# Fitting a minibinder to a helix face and an open strand edge

An exposed strand edge needs hydrogen-bond partners in precise register, while a partly aromatic helix face needs nonpolar cover of the right shape. The site studied here, on 4a-hydroxytetrahydrobiopterin dehydratase from [Candida] intermedia, posed both problems to a 65-residue minibinder. All structures and binding changes were computed, and none was measured in the laboratory.

Target sequence: MRQSLIRATKATKLPLASIQKELDLINQNLPKPRWVVRSHESDQGSGTEIEGNYTLKTFAKTWEFLNTAAMHAQKARHHPTITTTYNRIKFTITTHDVGNQITNKDIRLAQAIESSYSTNFADIGRVAQVKRPESSLKEASKIINDLTKK

Starting binder: EFFLPFVFFPDPDGRRTFEFYISPDDDDDDDDDFFRFIMELLRSLKKLLFEKFDDDDLTIEIKFI

Predicted structure:
């Protein structure tokens, strides 16, 4: 039994049904699914990945979450592609060693990131998705007021 | 040991994407050094972006290879 742990460190491509089952577990308490399967074609053939999108309340919280995700990636020895714009982060996770396909490593990293978000970063009813440029005047005034405080 | 960042500047209507490619060195036992490099990179990118107030002005993409 213990010897199989060393041999199990090699990643194996998961069937699509197994991937979706695992994502359903990650997404089960969310109002909408966050982690989804994406497929793509390239000159080197087709690939699959899982993608999770996050919107944080502030730029500062976004970078705190990014740092937390980096810690999870380091512990797992498995790293996502990170795409970030102001208060939004996209994680894209795939396993290169098996031809850019989805393995348990990808699932486990996504679960760790999602669990950390739910525990430390999710706010009830305060997602930054309602910030629009034309309706952001109150927010801009608050930022200017905070910058001028003594 | 670690690859330097690669920066790509597409010139669409005011949007820029900075791409960084990072390859961990599997032969090195310096996991703490790699993690320190990643955290310093993230800190530097945060400072680069600190000045913007508009949504979607700059996008950072970090790829591990």
């Amino acid at each position: 039994m213990r010897q199989s742990l060393i041999r199990a460190t090699k990643a194996t491509k998961l069937p699509l049904a197994s991937i979706q089952k695992e994502l359903d577990l990650i997404n089960q308490n969310l109002p909408k699914p966050r982690w989804v399967v994406r497929s793509h074609e390239s000159d080197q053939g087709s690939g699959t990945e899982i993608e999770g999108n996050y919107t944080l309340k502030t730029f500062a919280k976004t970078w705190e979450f990014l740092n937390t995700a980096a810690m999870h990636a380091q512990k797992a020895r498995h790293h996502p592609t990170i795409t970030t714009t102001y208060n939004r982060i996209k994680f894209t996770i795939t396993t290169h060693d098996v031809g850019n396909q989805i393995t348990n490593k990808d699932i486990r990293l996504a679960q760790a990131i999602e669990s950390s978000y739910s525990t430390n970063f999710a706010d009830i009813g305060r997602v930054a998705q309602v910030k629009r440029p034309e309706s952001s005047l109150k927010e801009a005034s608050k930022i200017i007021n905070d910058l001028t405080k003594k | 040991e670690f690859f330097l960042p690669f920066v790509f500047f597409p010139d669409p209507d005011g949007r820029r994407t900075f791409e960084f490619y990072i390859s961990p060195d599997d032969d090195d036992d310096d996991d703490d050094d790699f993690f320190r490099f990643i955290m310093e990179l993230l800190r530097s990118l945060k400072k680069l972006l600190f000045e913007k107030f508009d949504d979607d002005d700059l996008t950072i993409e970090i790829k591990f290879i």

In the starting model, the binder's helix laid Leu42, Leu45, Lys46 and Leu49 against target Trp63, the last two also reaching Phe59. Binder Ile60 and Ile62 paired through the backbone with target Thr84 and Ile82. In each round, a script made substitutions in the best binder so far, termed the parent.

## Round 1: F34Q, K46L, I60Y, I62T

With F34Q, K46L, I60Y and I62T on the binder, predicted binding fell far below the parent's. The variant could not be placed reliably and was discarded. Binder Phe34 had rested on target His79, and Lys46 on target Phe59 and Trp63. Replacing both strand isoleucines may have disturbed the packing that supported their backbone hydrogen bonds, although no substitution was tested alone.

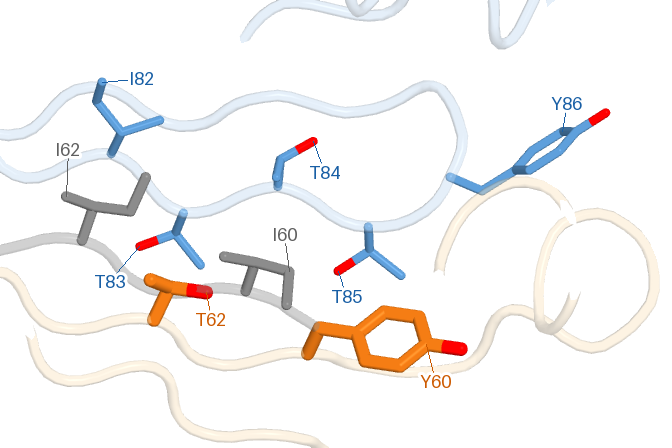
I60Y and I62T on the parent's pose beside target Ile82 to Tyr86, with old side chains gray, new ones orange and target residues blue. Only one of the repeated predictions is pictured each time, with dashes for its possible hydrogen bonds; the text follows the consensus of the predictions, so the two can differ.

## Round 2: L42F, E61I

L42F with E61I was predicted to enhance affinity, and the variant became the parent. Binder Leu42 had contacted only target Trp63, whereas Phe42, in a shifted pose, also reached Leu66, Asn67 and Ala70. Binder position 61 moved from target Thr81 to Thr83. The broad ring plausibly covered more of the helix face, and β-branched isoleucine suits a strand, so either could have contributed.

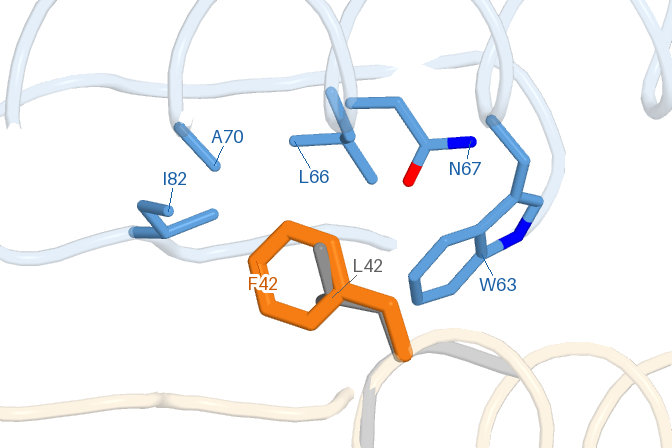
L42F beside target Trp63, Leu66, Asn67 and Ala70.

## Round 3: K46R, L58R, I62P

Given K46R, L58R and I62P, the binder was predicted to be a far looser partner. It had no dependable pose and was dropped. Binder Lys46 had lain on target Phe59 and Trp63, while Leu58 only grazed the site. Proline lacks an amide hydrogen and restricts the backbone, so it probably disrupted the pairing of binder position 62 with target Ile82.

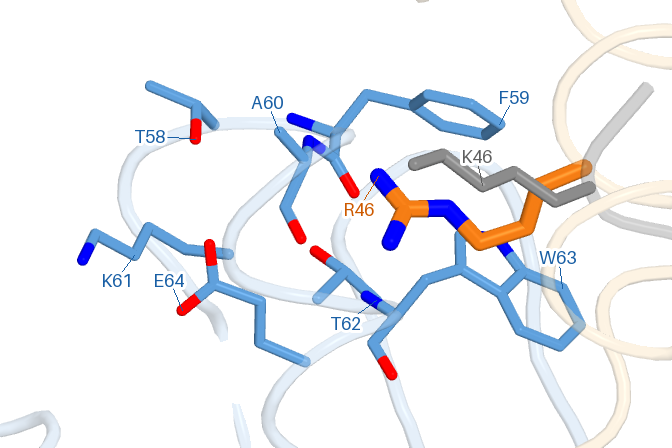
K46R on the parent's pose, near target Phe59, Ala60 and Trp63.

## Round 4: L45F, F50E, T59S

L45F, F50E and T59S sent computed binding sharply down, leaving no credible complex, and the parent stood. Binder Leu45 had touched target Trp63, Phe50 had met target Phe59, and Thr59 had hydrogen-bonded to target Thr85. Serine retains the hydroxyl but favors strands less, and the larger ring at 45 may have crowded the interface.

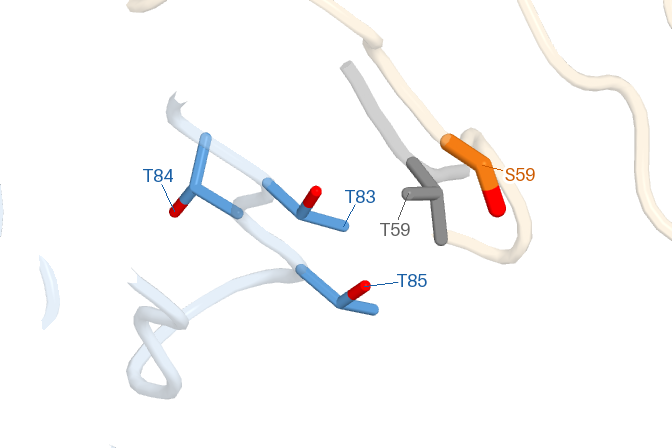
T59S on the parent's pose, opposite target Thr83, Thr84 and Thr85.

## Round 5: D32G, K46E

D32G with K46E was modelled as strongly affinity-reducing and was not retained. Binder Asp32 had made no persistent target contact, while Lys46 had covered target Phe59 and Trp63. Glycine can loosen a helix and glutamate reversed the charge at 46, but without a trustworthy pose the cause remained unclear.

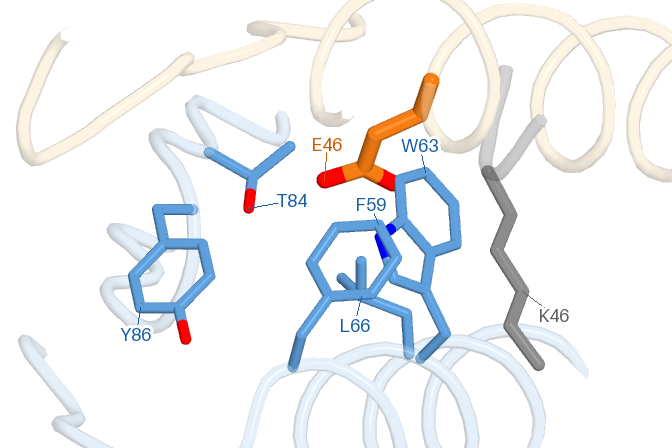
K46E on the parent's pose, near target Phe59 and Trp63.

## Round 6: M39F, L58F

With M39F and L58F built in, the target was expected to find the binder a much looser partner, so the parent was kept. Binder Met39 had contacted target Asn67, but Phe39 met Trp63 instead, and Phe58 stayed peripheral. The pose shifted, and binder Ile60 gained packing on target Thr84. However, binder Asp31 lost its backbone hydrogen bond to target Gln74, and Leu49 left target Trp63, suggesting that the added bulk displaced the helix.

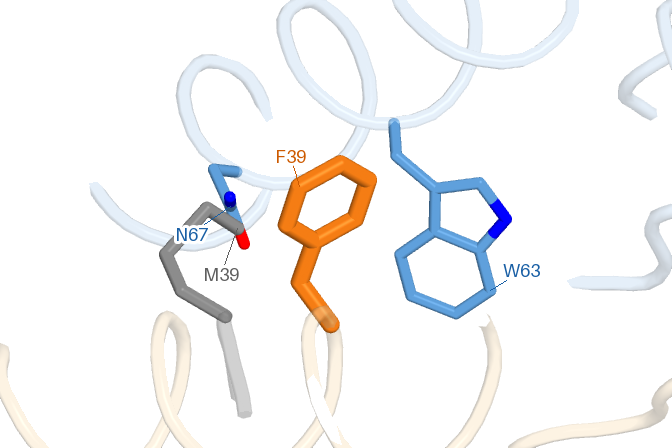
M39F beside target Trp63 and Asn67.

## Round 7: F35M, L58R, F64T

After F35M, L58R and F64T, predicted binding dropped steeply, and the variant, lacking a reliable placement, was set aside. Binder Phe35 had spanned target Ala70, Met71 and Gln74, and Phe64 had rested on target His79. Flexible methionine and small threonine may have replaced these flat surfaces poorly, though the new charge at 58 could also have mattered.

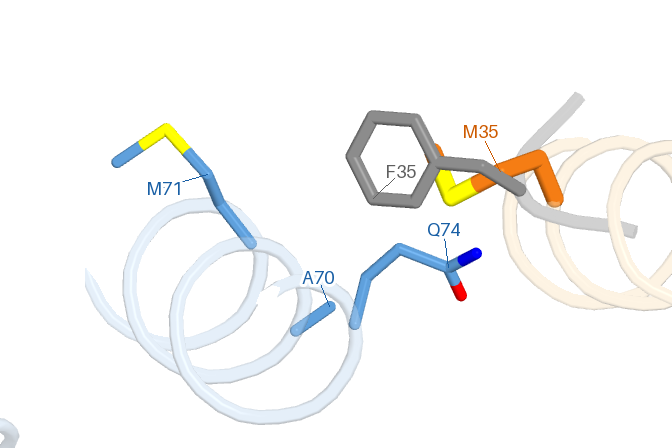
F35M on the parent's pose, facing target Ala70, Met71 and Gln74.

## Round 8: K46R, F50V, E51D

K46R, F50V and E51D together were computed to be roughly affinity-neutral, and the parent remained. Binder Arg46 kept the contacts with target Phe59 and Trp63 and added Ala60, consistent with arginine and lysine both offering a long aliphatic stem. Binder Val50 largely withdrew from target Phe59, and position 51 stayed out of contact. A small gain and loss may have cancelled.

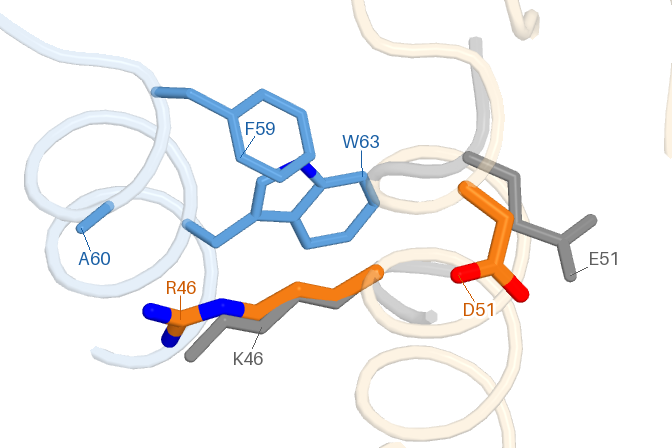
K46R and E51D, with target Phe59, Ala60 and Trp63.

## Round 9: E51D, I60E

Carrying E51D and I60E, the binder was modelled as a far looser partner, with no convincing pose, and was discarded. Because E51D had been tolerated in round 8, I60E was the likelier cause. Glutamate could in principle keep the backbone bond to target Thr84, but its charge would be costly to bury there.

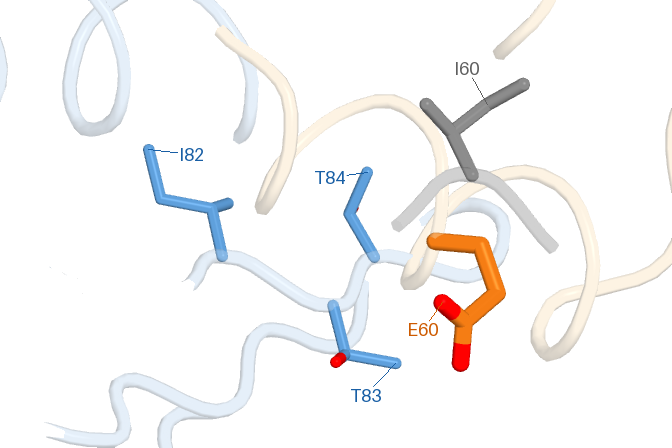
I60E on the parent's pose, beside target Ile82, Thr83 and Thr84.

## Round 10: F34I, I38S

F34I and I38S put predicted binding far below the parent's, and neither was kept. Binder Phe34 had leaned on target His79, while Ile38 had only brushed target Ala70. The variant had no well-defined pose; shrinking two nonpolar residues a helical turn apart may have weakened the binder's own packing as well as the interface.

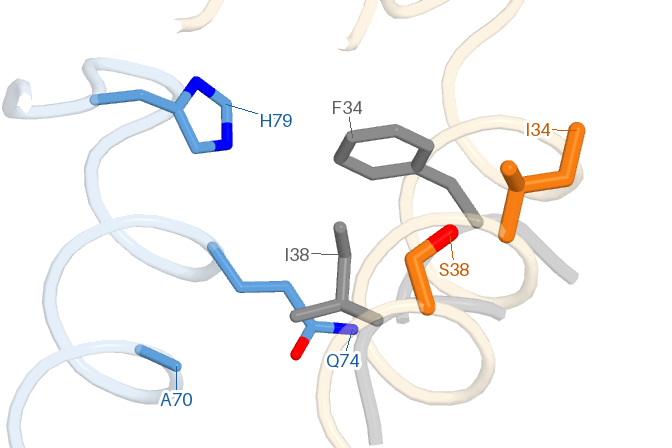
F34I and I38S near target Ala70, Gln74 and His79.

## Round 11: K46D, L49Y, D56N

K46D, L49Y and D56N were predicted to reduce affinity greatly, gave no reliable complex and were dropped. Binder Lys46 and Leu49 had both covered target Phe59 and Trp63, rings probably ill served by a short carboxylate and a bulky phenol. Neutralizing binder Asp56 also removed the charge behind its salt bridge with target Arg88.

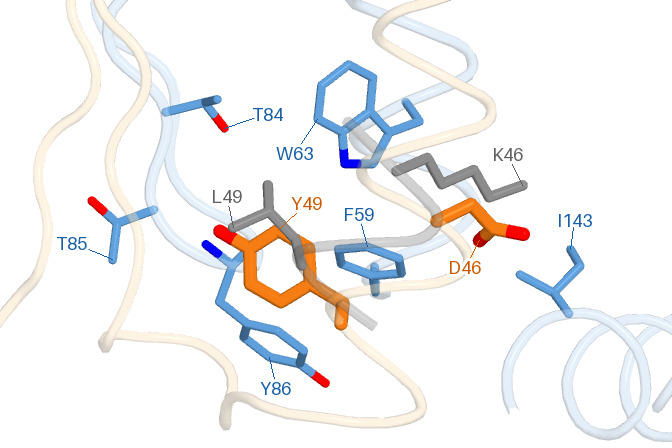
K46D and L49Y on the parent's pose, near target Phe59, Trp63 and Tyr86.

## Round 12: S44R, K46E, D56E, L58V

With S44R, K46E, D56E and L58V introduced, the target was predicted to find the binder a tighter partner, and all four passed into the parent. Binder Arg44 reached target Leu147, where serine had made no lasting contact. Binder Glu46 still lay on target Phe59 and Trp63, presumably through its methylenes, so round 5 had not reflected a general intolerance of glutamate. Binder Glu56 lacked the earlier salt bridge to target Arg88, and Val58 remained marginal. The gain could not be assigned to one substitution.

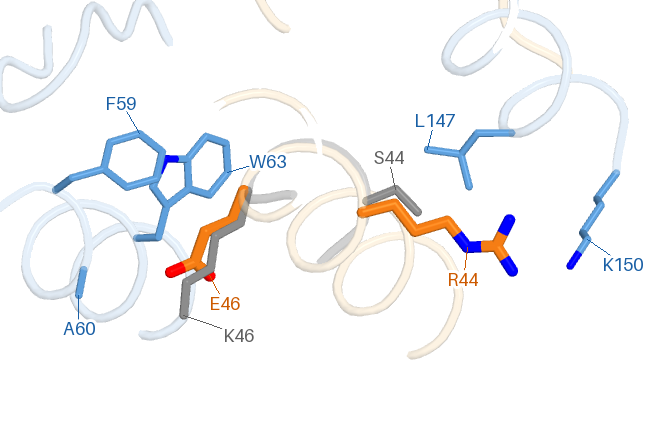
K46E and S44R, with target Phe59, Trp63, Leu147 and Lys150.

## Round 13: E46M, E51D

E46M and E51D lowered modelled binding sharply, and the parent was retained. Binder Met46 added target Thr84 to its aromatic contacts, while position 51 lost a faint contact with target Arg132. In a shifted pose, binder Met39, Arg43 and Phe50 gained target Ala70, Trp63 and Tyr86, respectively. However, binder Phe42 lost target Leu66 and Ala70, and Leu41 lost target Leu147. The new contacts apparently did not compensate for those surrendered.

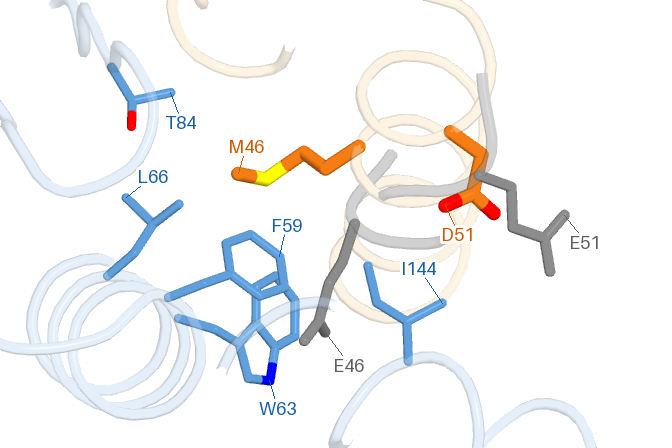
E46M and E51D, with target Phe59, Trp63, Leu66 and Thr84.

## Round 14: E51Q, I62A

E51Q with I62A was computed to be strongly affinity-reducing; no dependable pose emerged, and the parent stood. Binder Glu51 had scarcely met target Arg132, whereas Ile62 had paired with target Ile82. Alanine retains the backbone groups, so the loss suggested a role for isoleucine's bulk or strand preference.

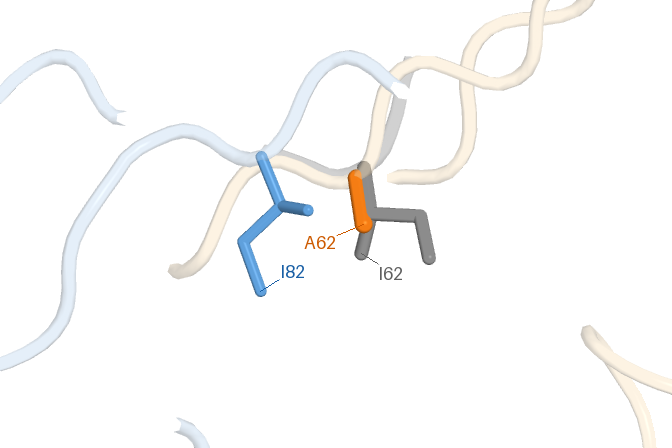
I62A opposite target Ile82.

## Round 15: D32G, F50K, D55P

Given D32G, F50K and D55P, the binder was expected to be a tighter partner and became the parent. Binder Asp55 had only skimmed target Lys131, but Pro55 settled against target Phe59 and Tyr86 as Lys50 largely gave up Phe59. Binder Glu56 gained packing on target Tyr86 and a salt bridge with Arg88, while Gly32 made no sustained contact. Proline sits well against aromatic rings and may also have ordered the loop, although its effect was not isolated.

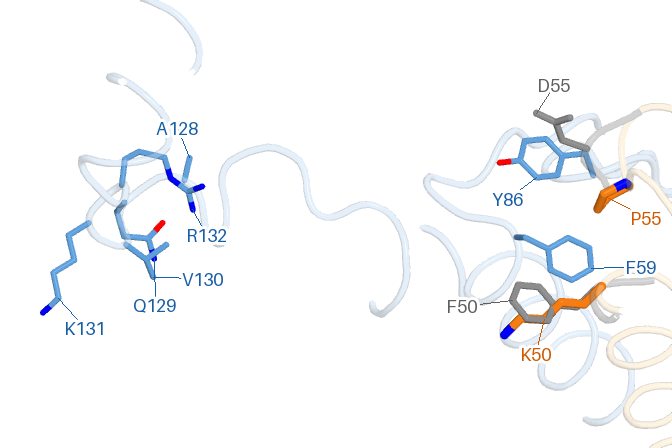
D55P and F50K near target Phe59, Tyr86 and Lys131.

## Round 16: T17V, D28E, F34Y

With T17V, D28E and F34Y, predicted binding went down, and the parent was kept. Binder Tyr34 retained target His79 and added Gln74. Binder position 17 stayed off the interface, and 28 still only grazed target Arg77. These contacts did not explain the decline.

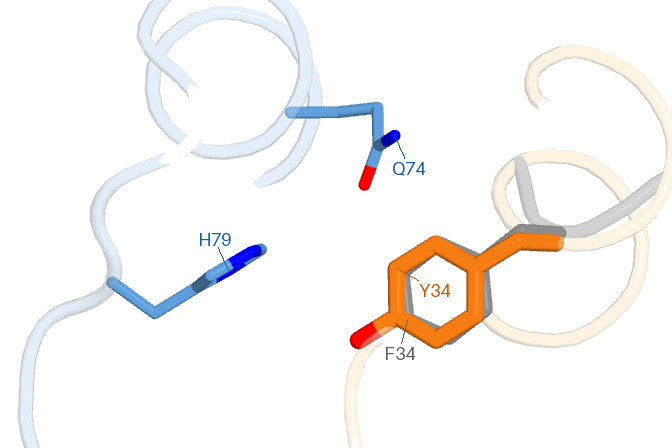
F34Y beside target Gln74 and His79.

## Round 17: F42M, P55S, E56D, K63I

F42M, P55S, E56D and K63I were predicted to reduce affinity severely, and the variant, which could not be positioned with confidence, was dropped. Binder Lys63 had hardly touched target Thr81. The other substitutions removed the ring on target Trp63 and Leu66, removed the proline on target Phe59 and Tyr86, and shortened the acid paired with target Arg88. Several anchors probably weakened together.

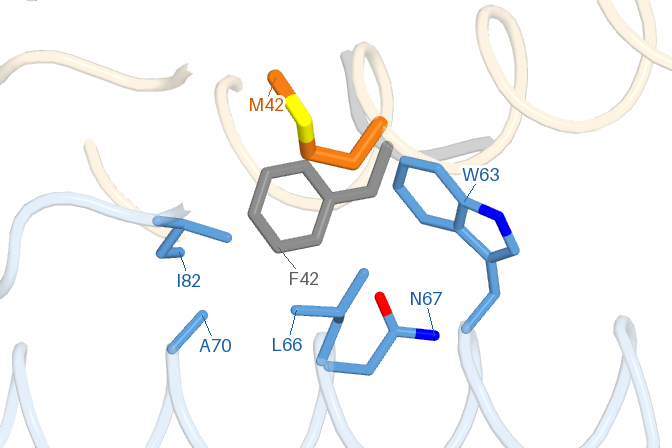
F42M on the parent's pose, near target Trp63 and Leu66.

## Round 18: D28P, F42L, E56L

With D28P, F42L and E56L in place, the target was expected to find the binder a looser partner, and the parent remained. Binder Leu42 kept target Trp63 but not Leu66, and Leu56 kept target Tyr86 but could not form the Arg88 salt bridge. Binder Pro28 lost a glancing contact with target Arg77. The decline was consistent with a need for reach at 42, charge at 56, or both.

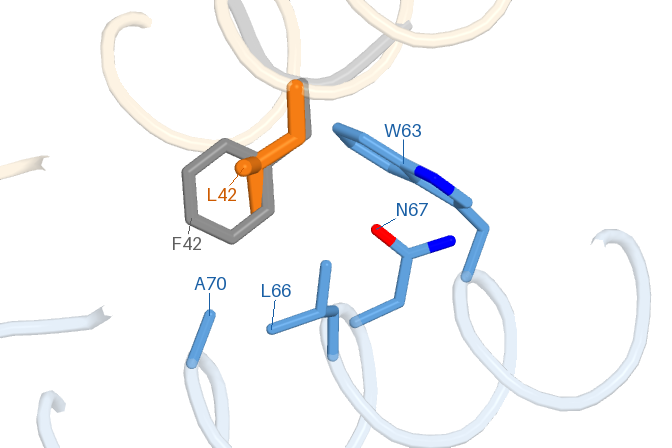
F42L beside target Trp63, Leu66, Asn67 and Ala70.

## Round 19: F35E, L49F, E56S, F64T

F35E, L49F, E56S and F64T took computed binding far below the parent's and were not kept. Binder Glu35 lost target Gln74 and set a charge against nonpolar Ala70 and Met71, probably a poor match. Binder Phe49 left target Phe59 and Trp63, and Ser56 lost the salt bridge, although Thr64 still met target His79. As the pose moved, binder Phe34 gained target Ala70, Ala73 and Pro80, but binder Met39, Phe42 and Glu46 lost target Asn67, Leu66 and Phe59, respectively.

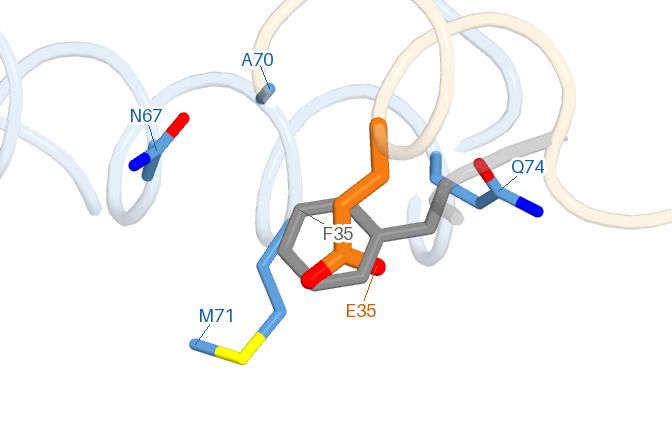
F35E near target Asn67, Ala70, Met71 and Gln74.

## The final design and what the predictions favored

The best design came from round 15 and was predicted to bind far better than the start. It carried D32G, L42F, S44R, K46E, F50K, D55P, D56E, L58V and E61I.

Final binder: EFFLPFVFFPDPDGRRTFEFYISPDDDDDDDGDFFRFIMELFRRLEKLLKEKFDPEDVTIIIKFI

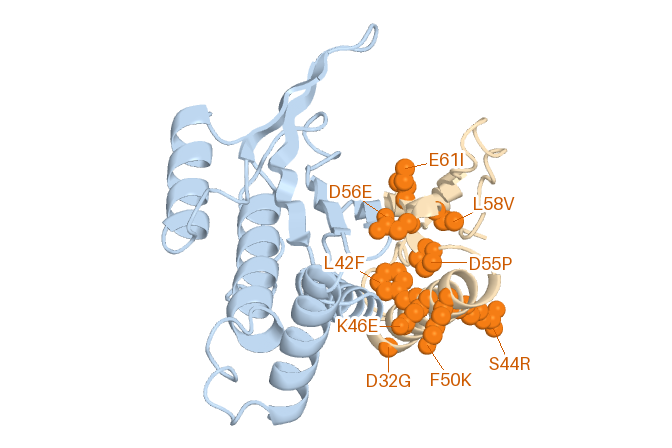
The final complex, with the target pale blue, the binder pale orange and side chains differing from the start as orange spheres.

Because substitutions always came in groups, preferences at single positions remained inferences. On the binder helix, the predictions favored phenylalanine at 42 over target Trp63 and Leu66, leucines at 45 and 49, and methionine at 39 against target Asn67. Binder position 46 accepted long, charged side chains on target Phe59 and Trp63, with glutamate depending on context. Phenylalanines were favored at binder 35, against target Ala70, Met71 and Gln74, and at 34 and 64, against target His79.

Along the target's strand edge, the favored binder had isoleucines at 60 to 62 and Thr59 bonded to target Thr85. In its loop, Pro55 covered target Phe59 and Tyr86, and Glu56 paired with target Arg88. The predictions disfavored variants that enlarged binder positions 39, 45 or 49 to aromatics, removed the rings at 34, 35, 42 or 64, or replaced the strand-pairing isoleucines at 60 and 62.